Researcher: The target is an ANTAR domain-containing protein from Caballeronia: MTTNEHELLQGSSTDHRIADCHRMIEAQSERLAKAIFSGADPTQARVVLYCLKGSLSALEASKAAIALDVRASIHQSLFGTPNKSKTK

The starting nanobody, numbered sequentially like the target, is: QVQLQESGGGLVQAGGSLRLSCAASGRVASDIDMAWFRQTPGKEREFVAAILEREGLILYADSVKGRLTISRGNAKNTVSLQMNVLKPDDTAVYYCAAHQVLDGIASVYWGQGTQVTVSS

Co-folded model of the target and the binder:
Amino acid sequence: MTTNEHELLQGSSTDHRIADCHRMIEAQSERLAKAIFSGADPTQARVVLYCLKGSLSALEASKAAIALDVRASIHQSLFGTPNKSKTK
Amino acid sequence: QVQLQESGGGLVQAGGSLRLSCAASGRVASDIDMAWFRQTPGKEREFVAAILEREGLILYADSVKGRLTISRGNAKNTVSLQMNVLKPDDTAVYYCAAHQVLDGIASVYWGQGTQVTVSS
């Protein structure tokens, strides 16, 4: 597996985690809204929501870093020497 | 004390649109949270959409995403629900709700509801 293929597979895994995190944020946002409008204490629901949003931000940053590495690897393959000896 | 007045309900054909409005009056905080819930006979009241001013969040139930849009009206104490591509399953009484914290006291208020009927 080349470095470029490895990075693409990491990007696909990160996309699945991002999608899962979005679903969890949506479910938790609904729980928060229900707690607020039922008169319940929203503190715990709010904390969980903010933690999930932090996780999403970290995943999005990781995806952006992977995309940048893939662009660099493609540029190297197109304009540099063949990269067969760098395979690990 | 806050009073909520809903308007804009009615009968519409499937695929059609309606715009609901809710105005809050009385002792209204600048950071009042406002939401729409709906209820069909024999079911629990279900969440539709909210603007949570204190959290800076706009939220939607999965069943309405992409079709319904909550927004502030021209006046700060007003919220609207734009309802597009309506389905018979959207038939319900739609309730406006508000939540605020004044003088350290959290209070929740409900409107009387407005009927939305979507014919097939």

Modeller: All structures here, and every verdict on whether a replacement helps, hurts or leaves binding alone, come from computation rather than measurement.

Researcher: The first trial is A50K/L59I/H99W. Binder Ala50 grazes target Phe37, Leu59 meets target Ser29, and His99 lies against target Ile36 and Phe37. What happens?

Modeller: It is predicted to weaken binding greatly. No reliable pose emerges, possibly because lysine and tryptophan crowd target Phe37. The starting design remains the template, the best so far.

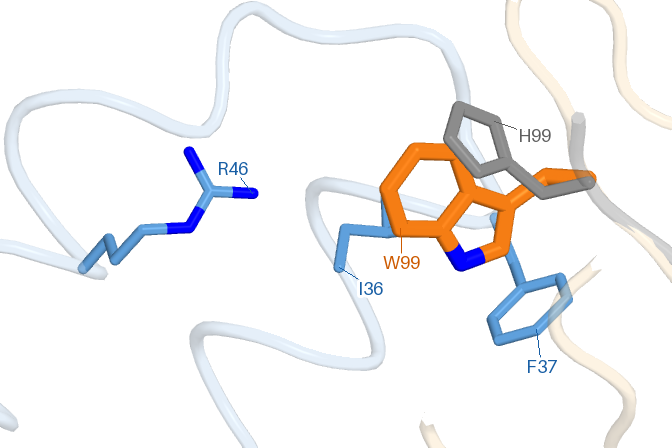
H99W overlaid on the earlier pose near target Ile36, Phe37 and Arg46, with the old side chain gray, the new orange and target residues blue. These views use one predicted model apiece and draw its polar contacts as dashes; the text goes by what most predictions agree on, which may be fewer bonds.

Researcher: What about L57E in CDR2, where leucine only brushes target Leu49 and Lys53?

Modeller: That is predicted to bind worse. Glu57 forms a salt bridge with target Arg46 and a hydrogen bond with target Tyr50, but the pose shifts. Binder Leu52 leaves target Leu32, and binder Lys65 loses its salt bridge to target Glu26, which may outweigh the gains.

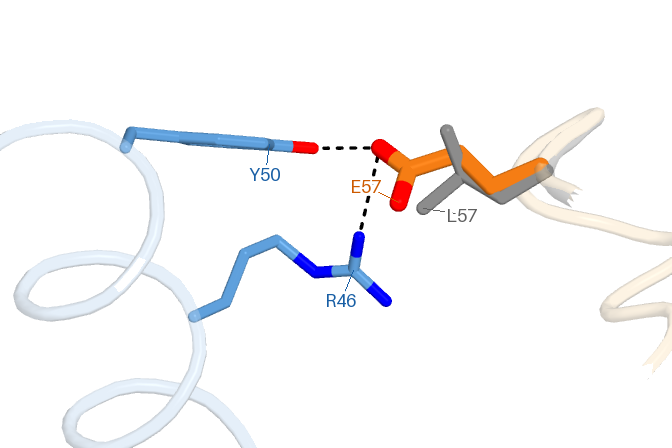
L57E near target Arg46 and Tyr50, with the old binder overlaid on the new pose.

Researcher: And A97G in CDR3, where alanine rests against target Phe37?

Modeller: The modelled interface improves, and this becomes the template. Gly97 hardly reaches that ring, but binder Trp110 now meets it. Removing the methyl group may let the aromatic side chains settle together.

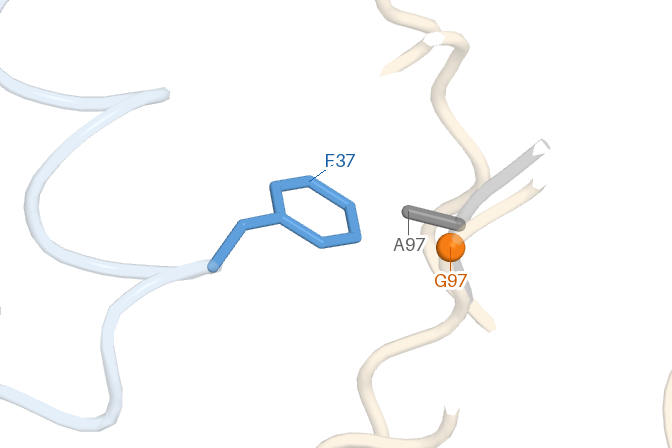
A97G beside target Phe37.

Researcher: Next is M34W/E55D/L59P. CDR1 Met34 grazes target Phe37. In CDR2, Glu55 touches target Leu32 and pairs with target Arg46, while Leu59 meets target Ser29.

Modeller: This is predicted to strengthen binding, and all three enter the template. Asp55 keeps those contacts and adds a hydrogen bond to target Tyr50, while Pro59 spans target Ser29 and Glu30. Trp34 stays peripheral, though binder Asp33 now reaches target Phe37. A closer CDR2 fit is plausible, but no replacement can be credited alone.

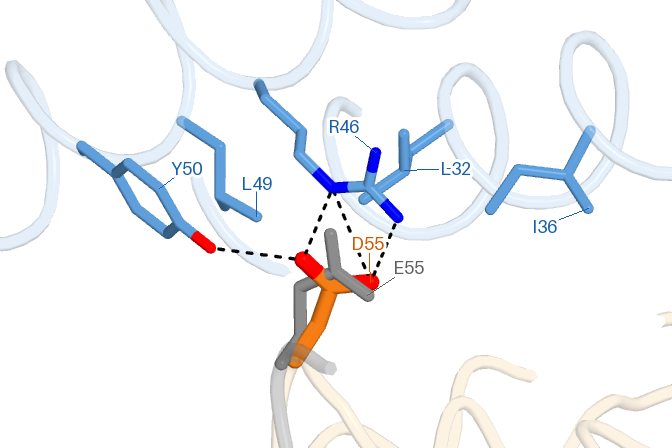
E55D among target Leu32, Ile36, Arg46, Leu49 and Tyr50.

Researcher: How does A35T/L52K/P59Y fare? Binder Ala35 contacts target Phe37, Leu52 covers target Leu32, Ala33 and Ile36, and Pro59 spans target Ser29 and Glu30.

Modeller: It is predicted to be strongly deleterious, and no dependable pose is found. Putting a charged lysine against a hydrophobic patch is one possible cause.

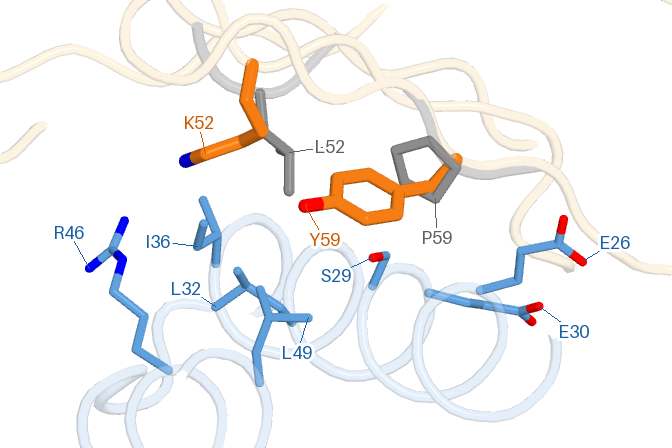
P59Y and L52K overlaid on the earlier pose, with target Glu26, Ser29, Glu30, Leu32, Ile36, Arg46 and Leu49.

Researcher: What about L57E/G97S? Binder Leu57 now rests on target Leu49, and Gly97 skims target Phe37.

Modeller: The pair is predicted to boost binding and joins the template. Glu57 meets target Ser29 and forms a salt bridge with target Lys53. Ser97 contacts target Phe37, which binder Trp110 leaves. Since L57E alone was unfavorable earlier, its effect may depend on the altered CDR2, or serine may supply the gain.

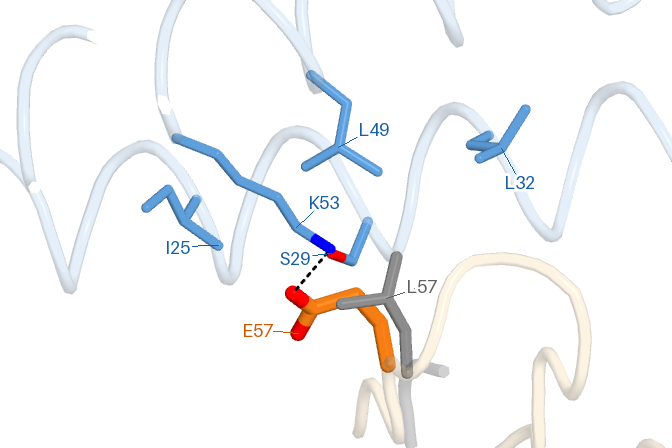
L57E among target Ile25, Ser29, Leu32, Leu49 and Lys53.

Researcher: Then E57L/A98W, with binder Glu57 engaging target Ser29 and Lys53, and CDR3 Ala98 just grazing target Phe37?

Modeller: The modelled interface deteriorates. Leu57 returns to target Leu49, and Trp98 makes little contact despite its bulk. The lost salt bridge is a likely cost, although the tryptophan may contribute.

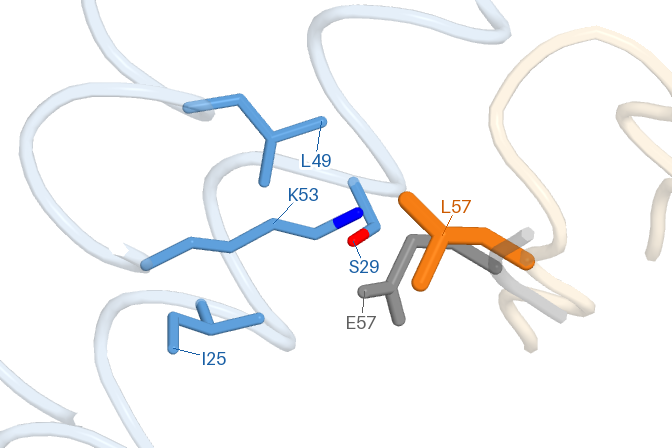
E57L near target Ile25, Ser29, Leu49 and Lys53.

Researcher: In A35K/P59A/S97D, binder Ala35 and Ser97 start against target Phe37, and Pro59 against target Ser29 and Glu30. What follows?

Modeller: Binding is predicted to diminish sharply. There is no trustworthy pose to inspect, but burying charged groups beside a phenyl ring would probably be costly.

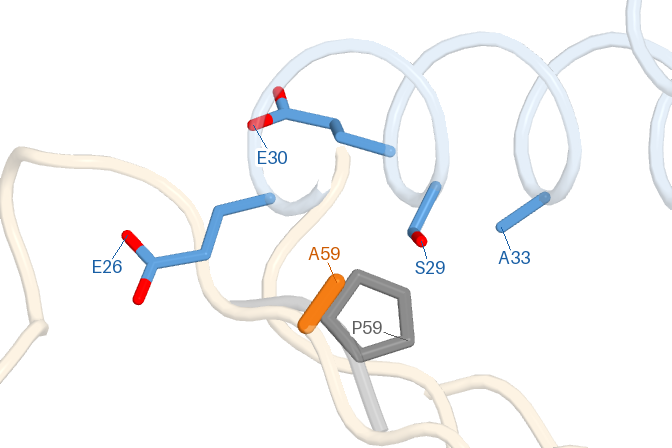
P59A overlaid on the earlier pose near target Glu26, Ser29, Glu30 and Ala33.

Researcher: And P59K alone, at that same contact with target Ser29 and Glu30?

Modeller: It is predicted to bind far worse. Lys59 keeps both contacts and adds a salt bridge and a backbone hydrogen bond with target Glu26, so its own contacts do not explain the loss. Binder Asp62 approaches the like-charged target Glu30, and proline's backbone constraint may also be missed.

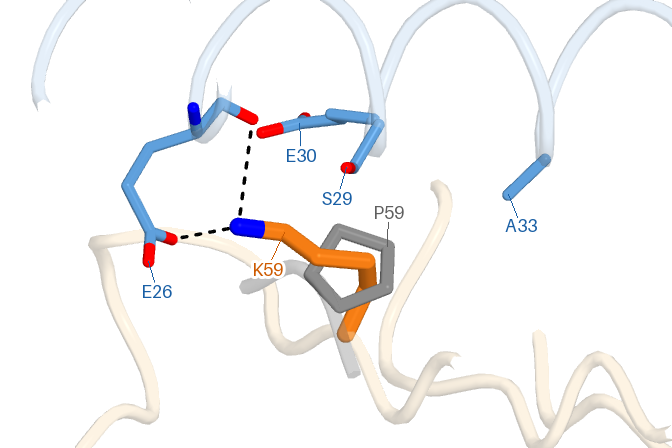
P59K beside target Glu26, Ser29, Glu30 and Ala33.

Researcher: Next is L52V/E57Y/A98K. Binder Leu52 touches target Leu32 and Ala33, Glu57 engages target Ser29 and Lys53, and Ala98 skims target Phe37.

Modeller: This is predicted to weaken binding. Val52 meets target Ala33 and Ile36. Tyr57 spreads over target Ile25, Ser29, Leu49 and Lys53, trading the salt bridge for a hydrogen bond. That trade may be costly, as may the withdrawal of binder positions 52 and 55 from target Leu32.

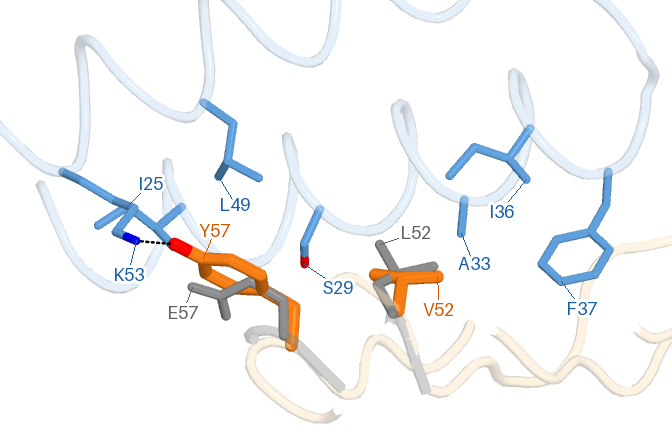
E57Y and L52V with target Ile25, Ser29, Ala33, Ile36, Phe37, Leu49 and Lys53.

Researcher: What of L52S/R54K? In CDR2, Leu52 covers target Leu32 and Ala33, while Arg54 sits near another positive charge, target Arg46.

Modeller: The modelled interface deteriorates badly. Neither new residue holds a consistent contact, and binder Asp55 slips off target Leu32. Serine is probably too small and polar to stand in for leucine, though this trial does not isolate it.

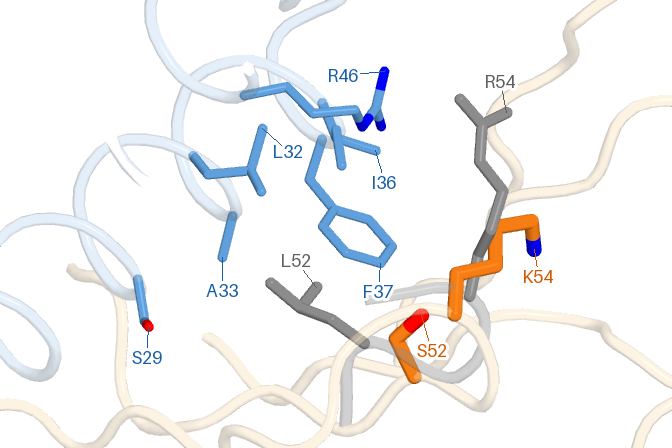
L52S and R54K with target Ser29, Leu32, Ala33, Ile36, Phe37 and Arg46.

Researcher: And R54E/D55W/P59F? Binder Arg54 neighbors target Arg46, Asp55 pairs with that arginine and contacts target Leu32 and Lys53, and Pro59 spans target Ser29 and Glu30.

Modeller: It is predicted to bind much worse. Glu54 only brushes target Arg46, Trp55 finds no lasting partner, and Phe59 meets target Ser29 and Leu32. Losing the aspartate's salt bridge, the proline or both could account for it.

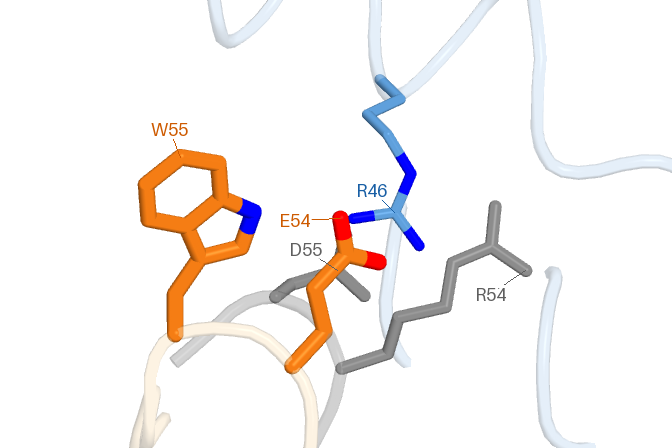
D55W and R54E near target Arg46, with the old binder overlaid on the new pose.

Researcher: What does R54E do alone, reversing the charge beside target Arg46?

Modeller: It is predicted to be neutral, so the template keeps Arg54. Glu54 merely grazes target Tyr50. The apparent repulsion seems unimportant, which points to D55W or P59F in the previous trial.

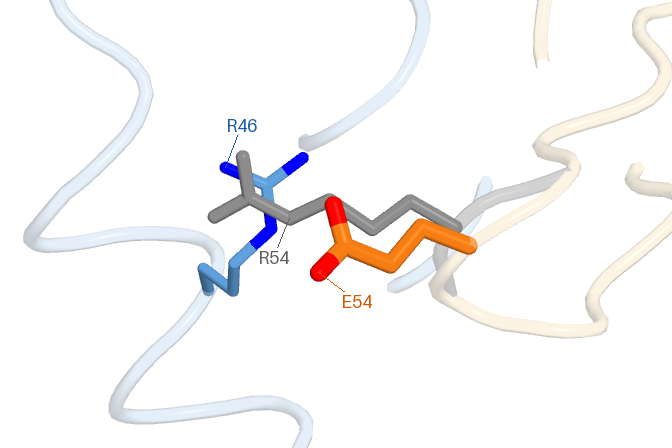
R54E beside target Arg46.

Researcher: Then R54S/D55E, changing that arginine near target Arg46 and the aspartate that contacts target Leu32, Arg46 and Lys53?

Modeller: Predicted binding is about the same, and the template stands. Ser54 has no stable contact. Glu55 lies against target Leu32, Leu49 and Tyr50, retaining the salt bridge to Arg46 and the backbone hydrogen bond with Lys53. Either acid appears to serve.

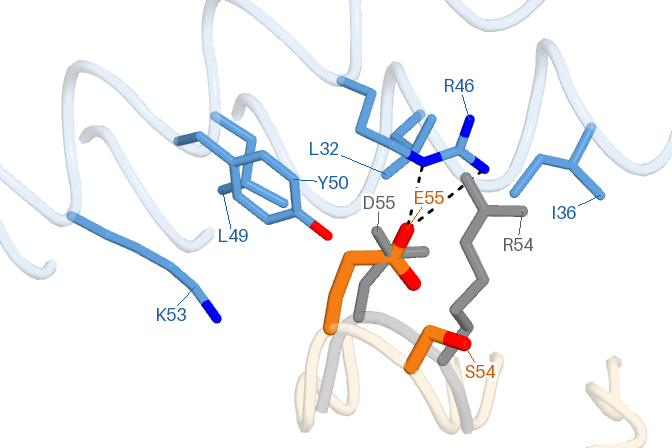
D55E and R54S with target Leu32, Ile36, Arg46, Leu49, Tyr50 and Lys53.

Researcher: How about A29S/W34M/P59L? Binder Ala29 has no regular partner, Trp34 skims target Phe37, and Pro59 meets target Ser29 and Glu30.

Modeller: The combination is predicted to be highly deleterious. Ser29 and Met34 in the binder stay peripheral, while Leu59 keeps target Ser29 but loses Glu30. Neighboring CDR2 contacts rearrange, again suggesting that proline helps position the loop.

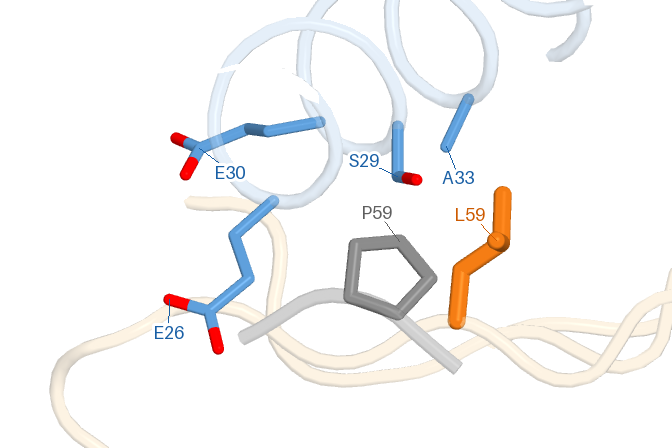
P59L near target Glu26, Ser29, Glu30 and Ala33.

Researcher: Next is W34Y/L52M/S97M. Binder Trp34 grazes target Phe37, Ser97 rests against it, and Leu52 covers target Leu32 and Ala33.

Modeller: This is predicted to diminish binding. Each new residue keeps the same partners, although binder Asp55 fits less closely against target Arg46. The contacts explain little, but methionine may be too large at 97.

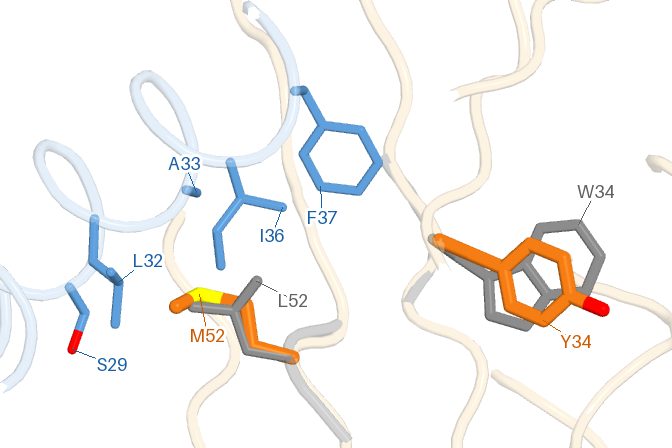
L52M and W34Y with target Ser29, Leu32, Ala33, Ile36 and Phe37.

Researcher: And R54G, removing the side chain near target Arg46?

Modeller: The modelled interface is about as good as before, and the template is unchanged. Gly54 only brushes target Tyr50, consistent with a position that contributes little.

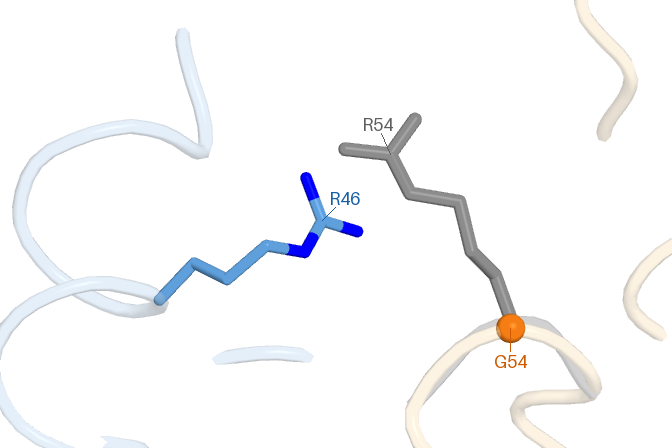
R54G beside target Arg46.

Researcher: What about A35V/A98F/H99M? Binder Ala35 contacts target Phe37, Ala98 skims it, and His99 meets target Ile36 and Phe37.

Modeller: It is predicted to bind worse. All three replacements keep their partners, so the contacts offer no clear cause. Extra bulk around target Phe37 may fit poorly even when it is hydrophobic.

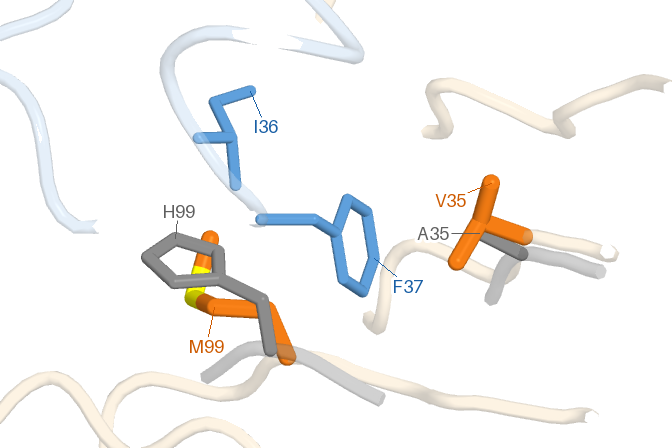
H99M and A35V beside target Ile36 and Phe37.

Researcher: And D33E/R54K, with CDR1 Asp33 against target Phe37 and binder Arg54 near target Arg46?

Modeller: The pair is predicted to be neutral and is not kept. Glu33 lightly touches target Ile36 and Phe37, and Lys54 grazes target Tyr50. The aspartate's closer contact seems dispensable.

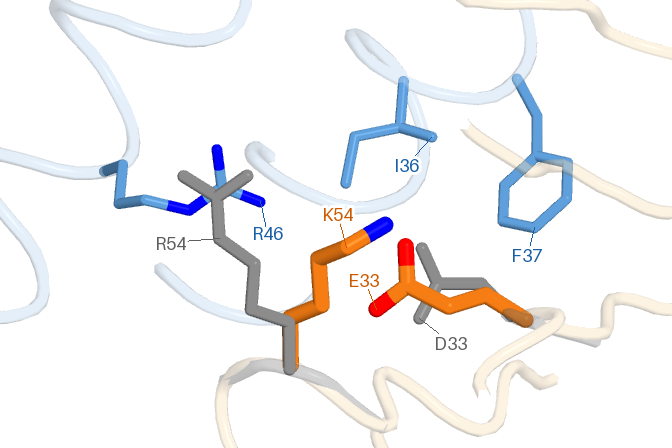
R54K and D33E with target Ile36, Phe37 and Arg46.

Researcher: Which design is best overall?

Modeller: The template carrying M34W/E55D/L57E/L59P/A97S, which has a confidently modelled interface and is predicted to bind far better than the start: QVQLQESGGGLVQAGGSLRLSCAASGRVASDIDWAWFRQTPGKEREFVAAILERDGEIPYADSVKGRLTISRGNAKNTVSLQMNVLKPDDTAVYYCSAHQVLDGIASVYWGQGTQVTVSS

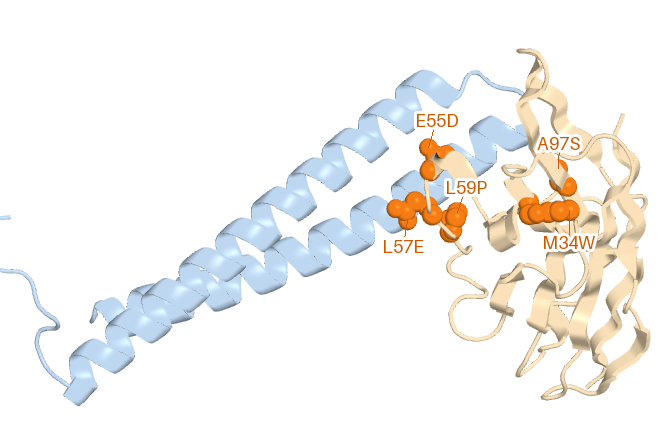
The whole final complex, with the target pale blue, the binder pale orange and side chains that differ from the start as orange spheres.

Researcher: What does this target want from a binder?

Modeller: The predictions favor a snug enclosure for target Phe37, lined by binder Ala35, Ser97, His99, Val108 and the nanobody's own Phe37, with small residues at 35 and 97. Along the same target helix, binder Phe47 covers Glu30, Ala33 and Lys34, and binder Lys65 pairs with Glu26, though neither framework residue is varied here.

In CDR2, they favor leucine at 52 against target Leu32 and Ala33, an acid at 55 for target Arg46, and proline at 59. Glutamate at 57 appears useful when it can reach target Lys53, while position 54 tolerates varied side chains. They disfavor replacing Pro59, even to gain a salt bridge. Bulk or charge at binder 35 and 97, larger residues at 98 and polar residues at 52 also look best avoided, although that evidence comes only from combined replacements.